# Swapping side chains on a nanobody against an Mth938-like domain

The surface this nanobody covered on its target, an Mth938-like domain-containing protein from Alphaproteobacteria, had two main parts: a short strand with its flanking loops, and a nearby helix carrying both charged and hydrophobic side chains. Every structure described here, and every gain, loss or tie, was estimated by computation and not measured.

Target sequence: MTTPTDKTLPMPDPSERQVIQSYGDGGFRVSNVRHDGAIIVTASRTVAWADAAVAALAPETMAEEIDVLVIGCGTRATFVTPAIRETFKRRGVALEVADTPAACRTYNILLSEGRRVAAALLPVP

Starting nanobody: QVQLVESGGGSVQAGGSLRLSCAASGSTFFIQIMAWFRQAPGKGREGVAVITSDGKTYDAVKGRFTISQDNAKNTLYLQMNSLKPEDTAMYYCAASFLAPISGDWLDEDLFDYWGQGTQVTVSS

A model of the two together, with the target as the first chain:
């Protein structure tokens, strides 16, 4: 019997949590898959963030129920309007805003603790 | 959560060797890189070596220190040879869930999980 991470998992289980492994060069590696450009990550899926704009974010953008949205603003954290914060607050979603490296770290930490977390990430060079 | 516990520190004469160990437990599946840092009295903490989960290594102390890992035991090692008095420091094990494509992998701000440290003292 090999370890659980070797031969006992012939294909990634669809329920396998999406872990951000790296960032840079305008993209991300998530659960061994490279994604160029801005992305939205949840525990179950990673998709392109078509608008790549914080102003366009809404709870519906995540496509699943979450308690925390981590926003990675690129190389520096930027301002998130009170209106956007209130929209998420009404749905019980806390916002964590940071530069993209910090956002990736926060997402993985919260995911590893079993939290219902998503990340909306602008890329960095 | 990840817990890191170092061992193997101690006192040794210059020219001697020590092997440090770091046992990792908890959410270890998420770890992408592990590293050794050290801090001498009155100085900032500096990176010593880093290793990725797929075995690539990056060293700051050329030719004398070797980082390695045993993934089956979730254990990180630092083999320290030809020790000098200036190697005297508290040595820390650190882990990160991220391996950025570029940049300084020995930057302590990359690491979110740290052990309590193990003291290495090298006498002349």
């Amino acid at each position: 019997m090999t370890t659980p991470t070797d031969k006992t998992l012939p294909m990634p289980d669809p329920s396998e949590r999406q872990v951000i492994q790296s960032y840079g060069d305008g993209g991300f590696r998530v659960s061994n898959v490279r994604h160029d450009g801005a992305i939205i990550v949840t525990a179950s899926r990673t998709v392109a963030w078509a608008d790549a704009a914080v102003a366009a974010l809404a709870p519906e953008t995540m496509a699943e129920e979450i308690d925390v949205l981590v926003i990675g603003c690129g190389t520096r954290a930027t301002f998130v309007t009170p209106a956007i914060r209130e929209t998420f607050k009404r749905r019980g979603v806390a916002l964590e805003v940071a530069d993209t490296p910090a956002a990736c770290r926060t997402y993985n930490i919260l995911l590893s603790e079993g939290r219902r977390v998503a990340a909306a990430l602008l890329p960095v060079p | 959560q990840v817990q890191l516990v170092e061992s193997g520190g101690g006192s040794v004469q210059a020219g001697g060797s020590l092997r440090l160990s770091c046992a990792a437990s908890g959410s270890t599946f998420f770890i992408q890189i592990m590293a050794w840092f050290r801090q001498a009295p009155g100085k900032g903490r500096e990176g010593v070596a880093v290793i990725t989960s797929d075995g690539k290594t990056y060293d700051a102390v050329k030719g004398r220190f070797t980082i390695s890992q045993d993934n089956a035991k979730n254990t990180l090692y630092l083999q320290m040879n030809s020790l000098k008095p200036e190697d005297t420091a508290m040595y820390y094990c650190a882990a990160s869930f991220l391996a950025p494509i570029s940049g300084d992998w020995l930057d302590e701000d990359l690491f979110d999980y740290w052990g309590q440290g193990t003291q290495v003292t090298v006498s002349s």

Numbering runs sequentially along each chain and does not follow an antibody scheme.

In the starting model, the binder's CDR3 did most of the work. Its Ala99 and Ile101 made backbone hydrogen bonds with the target strand at Gln21 and Tyr23, and its Leu98 sat between that strand and the helix. Binder Phe97 lay against the helix, while binder Asp112 formed a salt bridge with target Arg105. From CDR1, Phe30 covered target Val19, Leu111 and Ser112. This design served as the first lead.

## Step 1: F29I+L110F

F29I+L110F ranked worse than the starting design. Binder Phe29 in CDR1 had made no steady contact, and Leu110 in CDR3 had only grazed target Arg105. The variant could not be placed reliably on the target, and those sparse original contacts did not explain why. Both swaps were dropped.

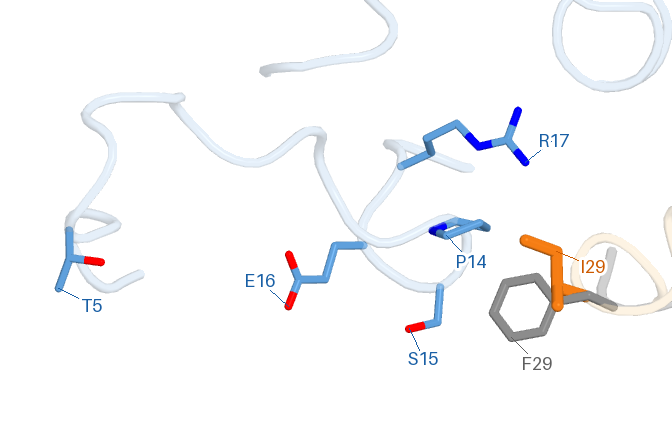
F29I is shown near target Pro14, Ser15 and Glu16, with the old side chain in gray, the new one in orange and target residues in blue. Here and below, any dashes link polar atoms that lie close in one sampled model; a bond that most other predictions lack is treated as absent in the text.

## Step 2: F97L+A99S

The CDR3 pair F97L+A99S came out behind in the prediction. Binder Phe97 had rested on target Asn108, Ile109 and Ser112, and Ala99 had bonded backbone to backbone with target Gln21. No trustworthy pose emerged for the variant. Leucine may have covered the helix less well than a flat ring, or serine may have put a hydroxyl in an awkward place. The starting design remained the lead.

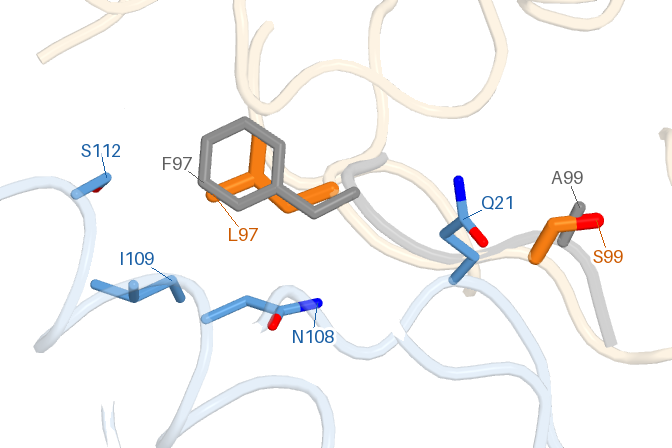
F97L and A99S are shown with target Gln21, Asn108, Ile109 and Ser112.

## Step 3: S102Y

With S102Y alone, the nanobody became a better predicted binder. Ser102 in CDR3 had had no lasting contact with the target. Tyrosine reached Asp25, in the loop just past the target strand, and both leaned against it and hydrogen bonded to it. The longer side chain probably helped by extending the interface at its edge. This variant became the current lead.

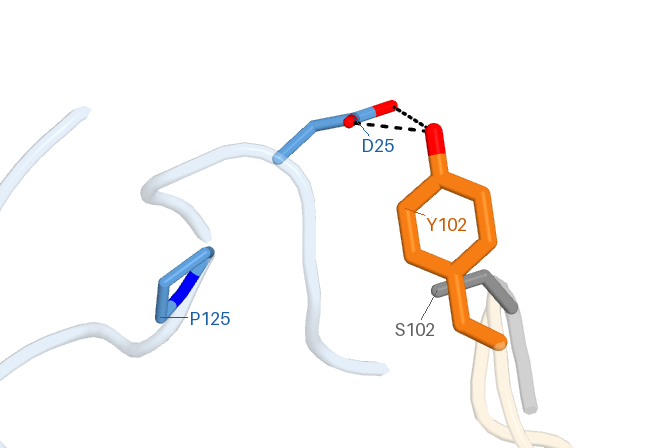
S102Y is shown beside target Asp25 and Pro125.

## Step 4: S27H+P100F

S27H+P100F underperformed badly in silico. Binder Ser27 in CDR1 had just brushed target Ser112, whereas Pro100 in CDR3 had lain against target Tyr23. The variant's placement was too uncertain to interpret. Proline restricts the backbone, and this one sat between the residues that paired with the target strand, so its loss was a plausible cause, though never tested alone. Neither swap was kept.

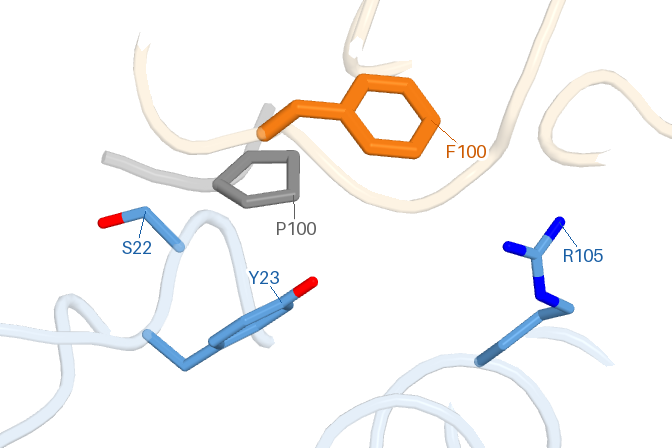
P100F is shown with target Ser22, Tyr23 and Arg105.

## Step 5: F29Y

F29Y ranked about level with the current lead. In the lead's model, binder Phe29 touched target Ser15. Tyrosine also reached target Pro14 and made a hydrogen bond to the Ser15 backbone. An exposed hydrogen bond often just replaces one with water, which may be why it brought no gain. The lead kept its phenylalanine.

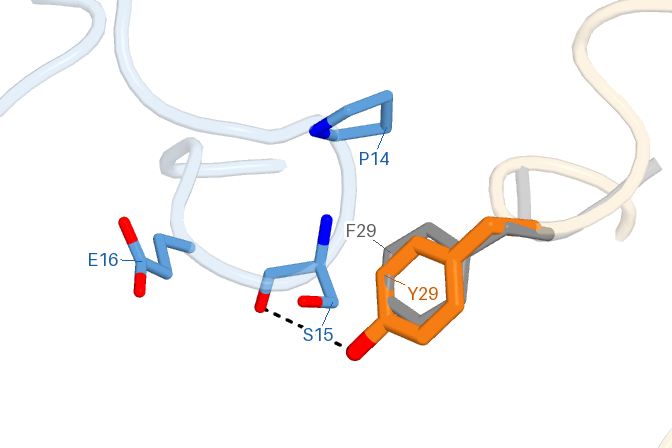
F29Y is shown next to target Pro14, Ser15 and Glu16.

## Step 6: F30H+I101Y

By the score, F30H+I101Y was inferior to the current lead. Binder Phe30 had covered target Val19, Leu111 and Ser112; histidine held on to Val19 and bonded to the target's Pro14 backbone, but let go of the helix. Binder Tyr101 preserved the backbone pairing with target Tyr23 and added a hydrogen bond to target Arg34, while losing isoleucine's side-chain contact with Tyr23.

Elsewhere, binder Gln1 and Tyr113 gained hydrogen bonds to target Ser112, but binder Phe97 left target Ile109 and binder Tyr102 lost its bond to target Asp25. The new polar contacts apparently did not make up for what was lost, and the pair was discarded.

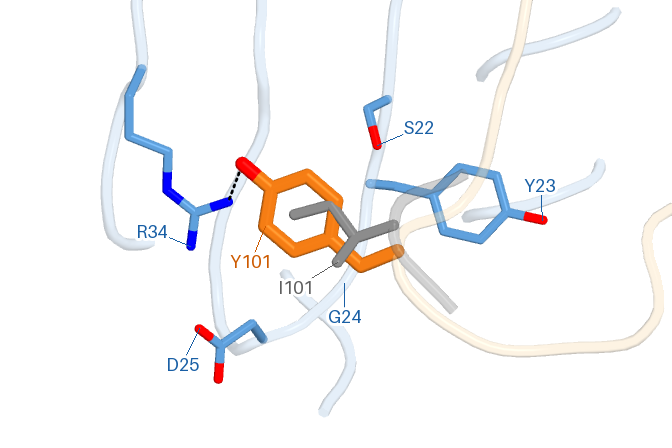
I101Y is shown with target Ser22, Tyr23, Gly24, Asp25 and Arg34.

## Step 7: Y58T+L98A

Y58T+L98A came out far ahead in the prediction. Binder position 58, in CDR2, had no steady target contact before or after. In CDR3, Leu98 had pressed against target Ile20, Gln21, Tyr23, Cys104 and Arg105, and alanine retained only Tyr23, Cys104 and Arg105. Meanwhile, binder Ala99 gained a backbone pairing with target Tyr23. The backbone bonds from binder Ala99 and Ile101 to target Ser22 disappeared, as did the contact of binder Phe97 with target Ser112.

One reading is that leucine had been too bulky, and alanine let the loop settle against the strand. An indirect effect of Y58T could not be excluded. Both swaps went into the new lead.

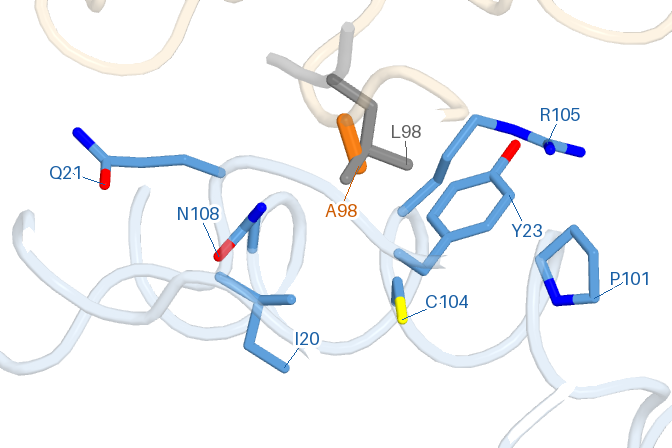
L98A is shown among target Ile20, Gln21, Tyr23, Cys104, Arg105 and Asn108.

## Step 8: F29Y

On this background, F29Y left the ranking essentially unchanged. Phenylalanine and tyrosine at this binder position both rested on target Pro14 and Ser15. The ring seemed to supply the contact, with little help from the hydroxyl, and the swap was not adopted.

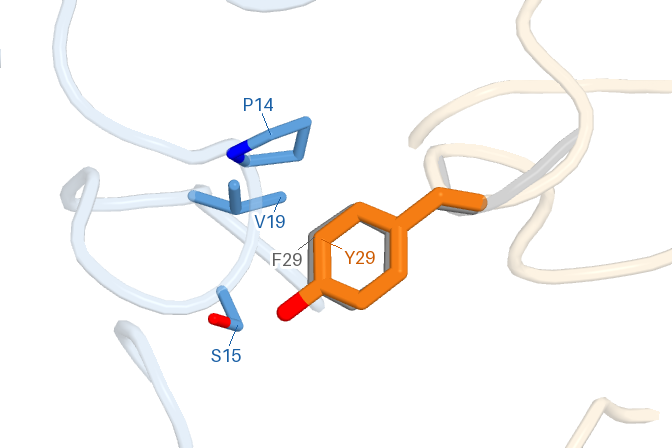
F29Y is shown with target Pro14, Ser15 and Val19.

## Step 9: S96R+I101P+Y113W

The CDR3 triple S96R+I101P+Y113W gave a much poorer predicted binder. Binder Ser96 had sat at the fringe of target Arg105, Ile101 had paired with the target's Tyr23 backbone, and Tyr113 had touched target Ile109. The variant had no dependable pose.

Each swap was a possible culprit. Arginine brought a positive charge near target Arg105, proline removed the backbone NH available for strand pairing, and tryptophan added bulk beside the helix. The current lead stood.

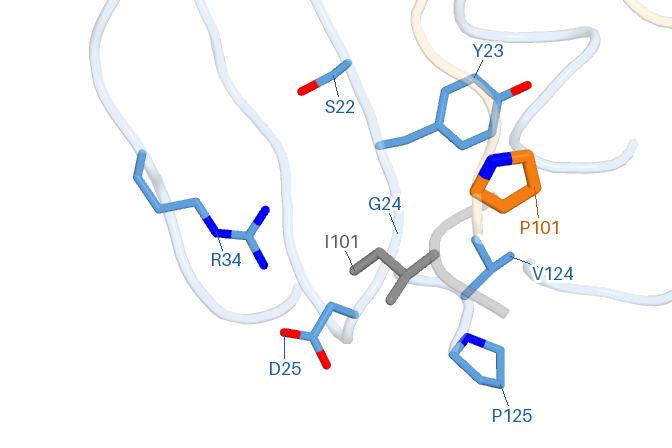
I101P is shown near target Ser22, Tyr23, Gly24, Asp25 and Arg34.

## Step 10: F30L+F97V

F30L+F97V ranked behind the current lead. Binder Leu30 kept target Val19 and Ser112 and picked up Asn108, but missed Pro14 and Leu111, which phenylalanine had reached. Binder Val97 maintained the contacts with target Asn108 and Ile109 and also touched Arg105. That arginine gained contact with binder Asp112 and lost it with Ala98.

Smaller aliphatic side chains probably covered this surface less fully than the rings, although the cost could not be split between the swaps. Both phenylalanines stayed.

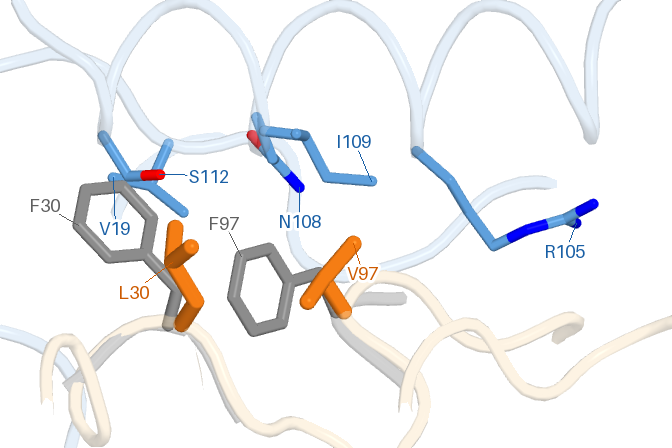
F97V and F30L are shown with target Val19, Arg105, Asn108, Ile109 and Ser112, the old binder laid onto the new pose.

## Step 11: F29Y+D109S

F29Y+D109S performed much like the current lead in silico. Binder Tyr29 again lay on target Pro14 and Ser15. In CDR3, Asp109 had hydrogen bonded through its backbone to target Arg105, whereas serine hardly met that residue. Since F29Y alone had been neutral, this aspartate appeared to contribute little. The lead did not change.

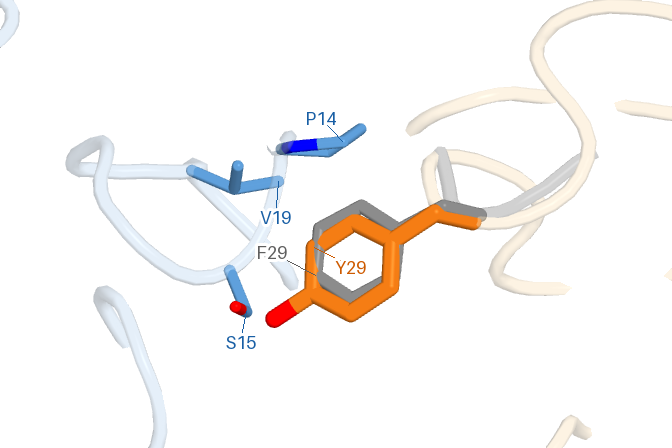
F29Y is shown alongside target Pro14, Ser15 and Val19.

## Step 12: D112N

D112N by itself fell far behind in the prediction. Binder Asp112 in CDR3 had formed the salt bridge with target Arg105 and rested against target Ile109. Asparagine was left with only glancing contact with either. Because it is nearly the same size as aspartate but neutral, the result pointed strongly to the negative charge as what mattered. The aspartate was retained.

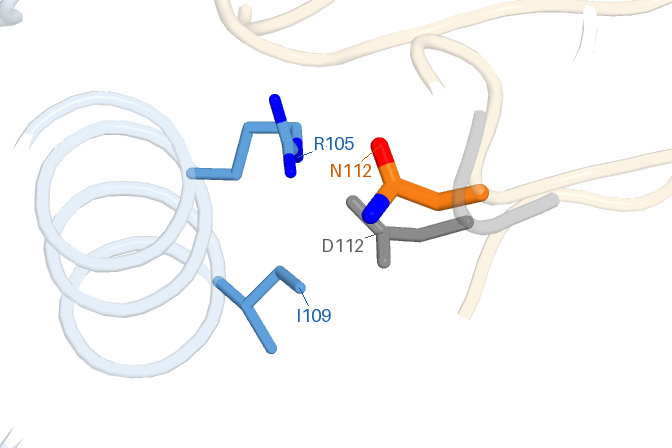
D112N is shown with target Arg105 and Ile109.

## Step 13: A98V+A99V+L110F

A98V+A99V+L110F proved greatly inferior by the score. Binder Val98 kept alanine's contacts and added target Ser22, while Val99 still paired with target Gln21 and Tyr23. Binder position 110 only skimmed target Tyr23 and Arg105 with either side chain. Binder Phe97 regained target Ser112, and binder Asp109 lost its backbone bond to target Arg105.

These modest shifts did not account for so large a drop. Crowding by the branched valines was one possibility, but L110F could also have contributed. None of the swaps was carried forward.

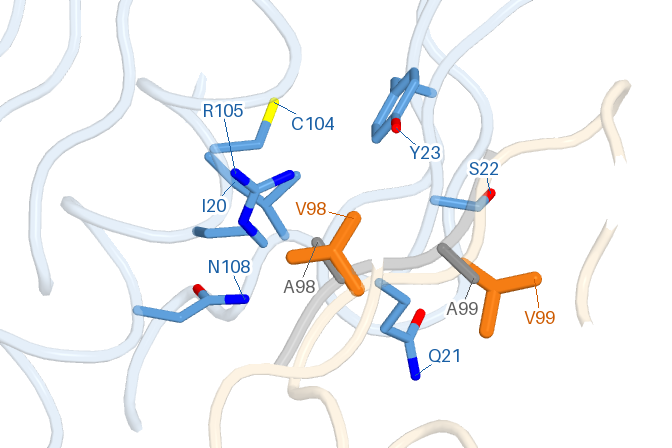
A98V and A99V are shown with target Ile20, Gln21, Ser22, Tyr23, Cys104 and Arg105.

## Step 14: F29S+F30N+A98G

F29S+F30N+A98G ranked far worse than the current lead. Between them, binder Phe29 and Phe30 had covered target Pro14, Ser15, Val19, Leu111 and Ser112, while binder Ala98 had touched target Tyr23, Cys104 and Arg105. The prediction found no convincing placement for the variant. Removing both rings and the alanine methyl probably stripped away too much hydrophobic surface, and glycine may also have loosened CDR3. The lead was left as it was.

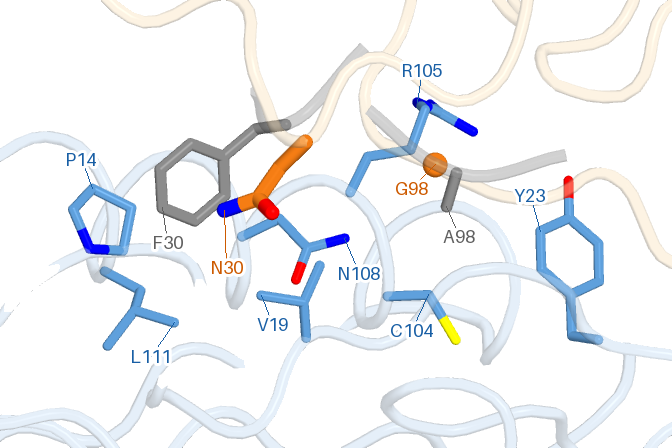
A98G and F30N are shown near target Val19, Tyr23, Cys104, Arg105 and Leu111, the variant laid onto the earlier design's pose.

## Step 15: F29Y+I33L+T52S

F29Y+I33L+T52S outperformed the current lead in silico. Binder Tyr29 touched target Pro14 and Ser15, just as phenylalanine had. Neither position 33 in CDR1 nor position 52 in CDR2 made steady target contact before or after, so the contacts did not explain the gain. Given that F29Y alone had been neutral, the other swaps may have helped by adjusting how the binder's loops were supported. All three were kept.

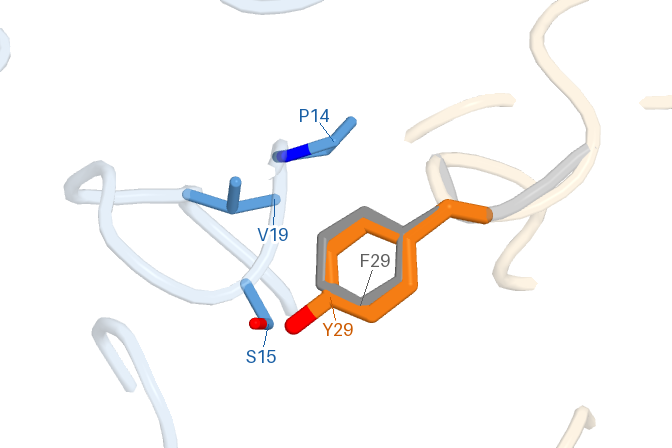
F29Y is shown against target Pro14, Ser15 and Val19.

## The resulting design

The best design overall carried F29Y+I33L+T52S+Y58T+L98A+S102Y. It ranked far better than the start and had a confidently predicted interface.

Final sequence: QVQLVESGGGSVQAGGSLRLSCAASGSTYFIQLMAWFRQAPGKGREGVAVISSDGKTTDAVKGRFTISQDNAKNTLYLQMNSLKPEDTAMYYCAASFAAPIYGDWLDEDLFDYWGQGTQVTVSS

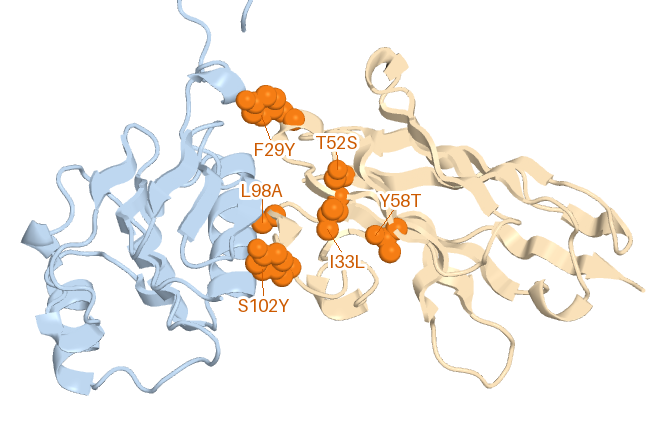
The whole final complex is shown with the target in pale blue, the binder in pale orange and the side chains that differ from the start as orange spheres.

## What this target wants from a binder

The predictions favored a CDR3 that paired with the target strand at Gln21 and Tyr23, using binder Ala99 and Ile101 with Pro100 between them. Alanine was the preferred residue at binder position 98, facing target Tyr23 and Cys104, although it was only tested alongside another swap. Single swaps gave the clearest guidance: a negative charge at binder position 112 to meet target Arg105, and a tyrosine at 102 to reach target Asp25.

The better-ranked designs also kept phenylalanine at binder position 30, over target Val19 and Leu111, and at 97, over target Asn108 and Ile109. Either phenylalanine or tyrosine served at binder position 29, and position 109 tolerated serine.

Above all, the predictions argued against neutralizing binder Asp112. With less certainty, because those swaps came in groups, they also disfavored replacing the binder's rings at 29, 30 and 97 with smaller or more polar side chains, adding bulk at 98 to 100, removing the side chain at 98, or putting proline at 101.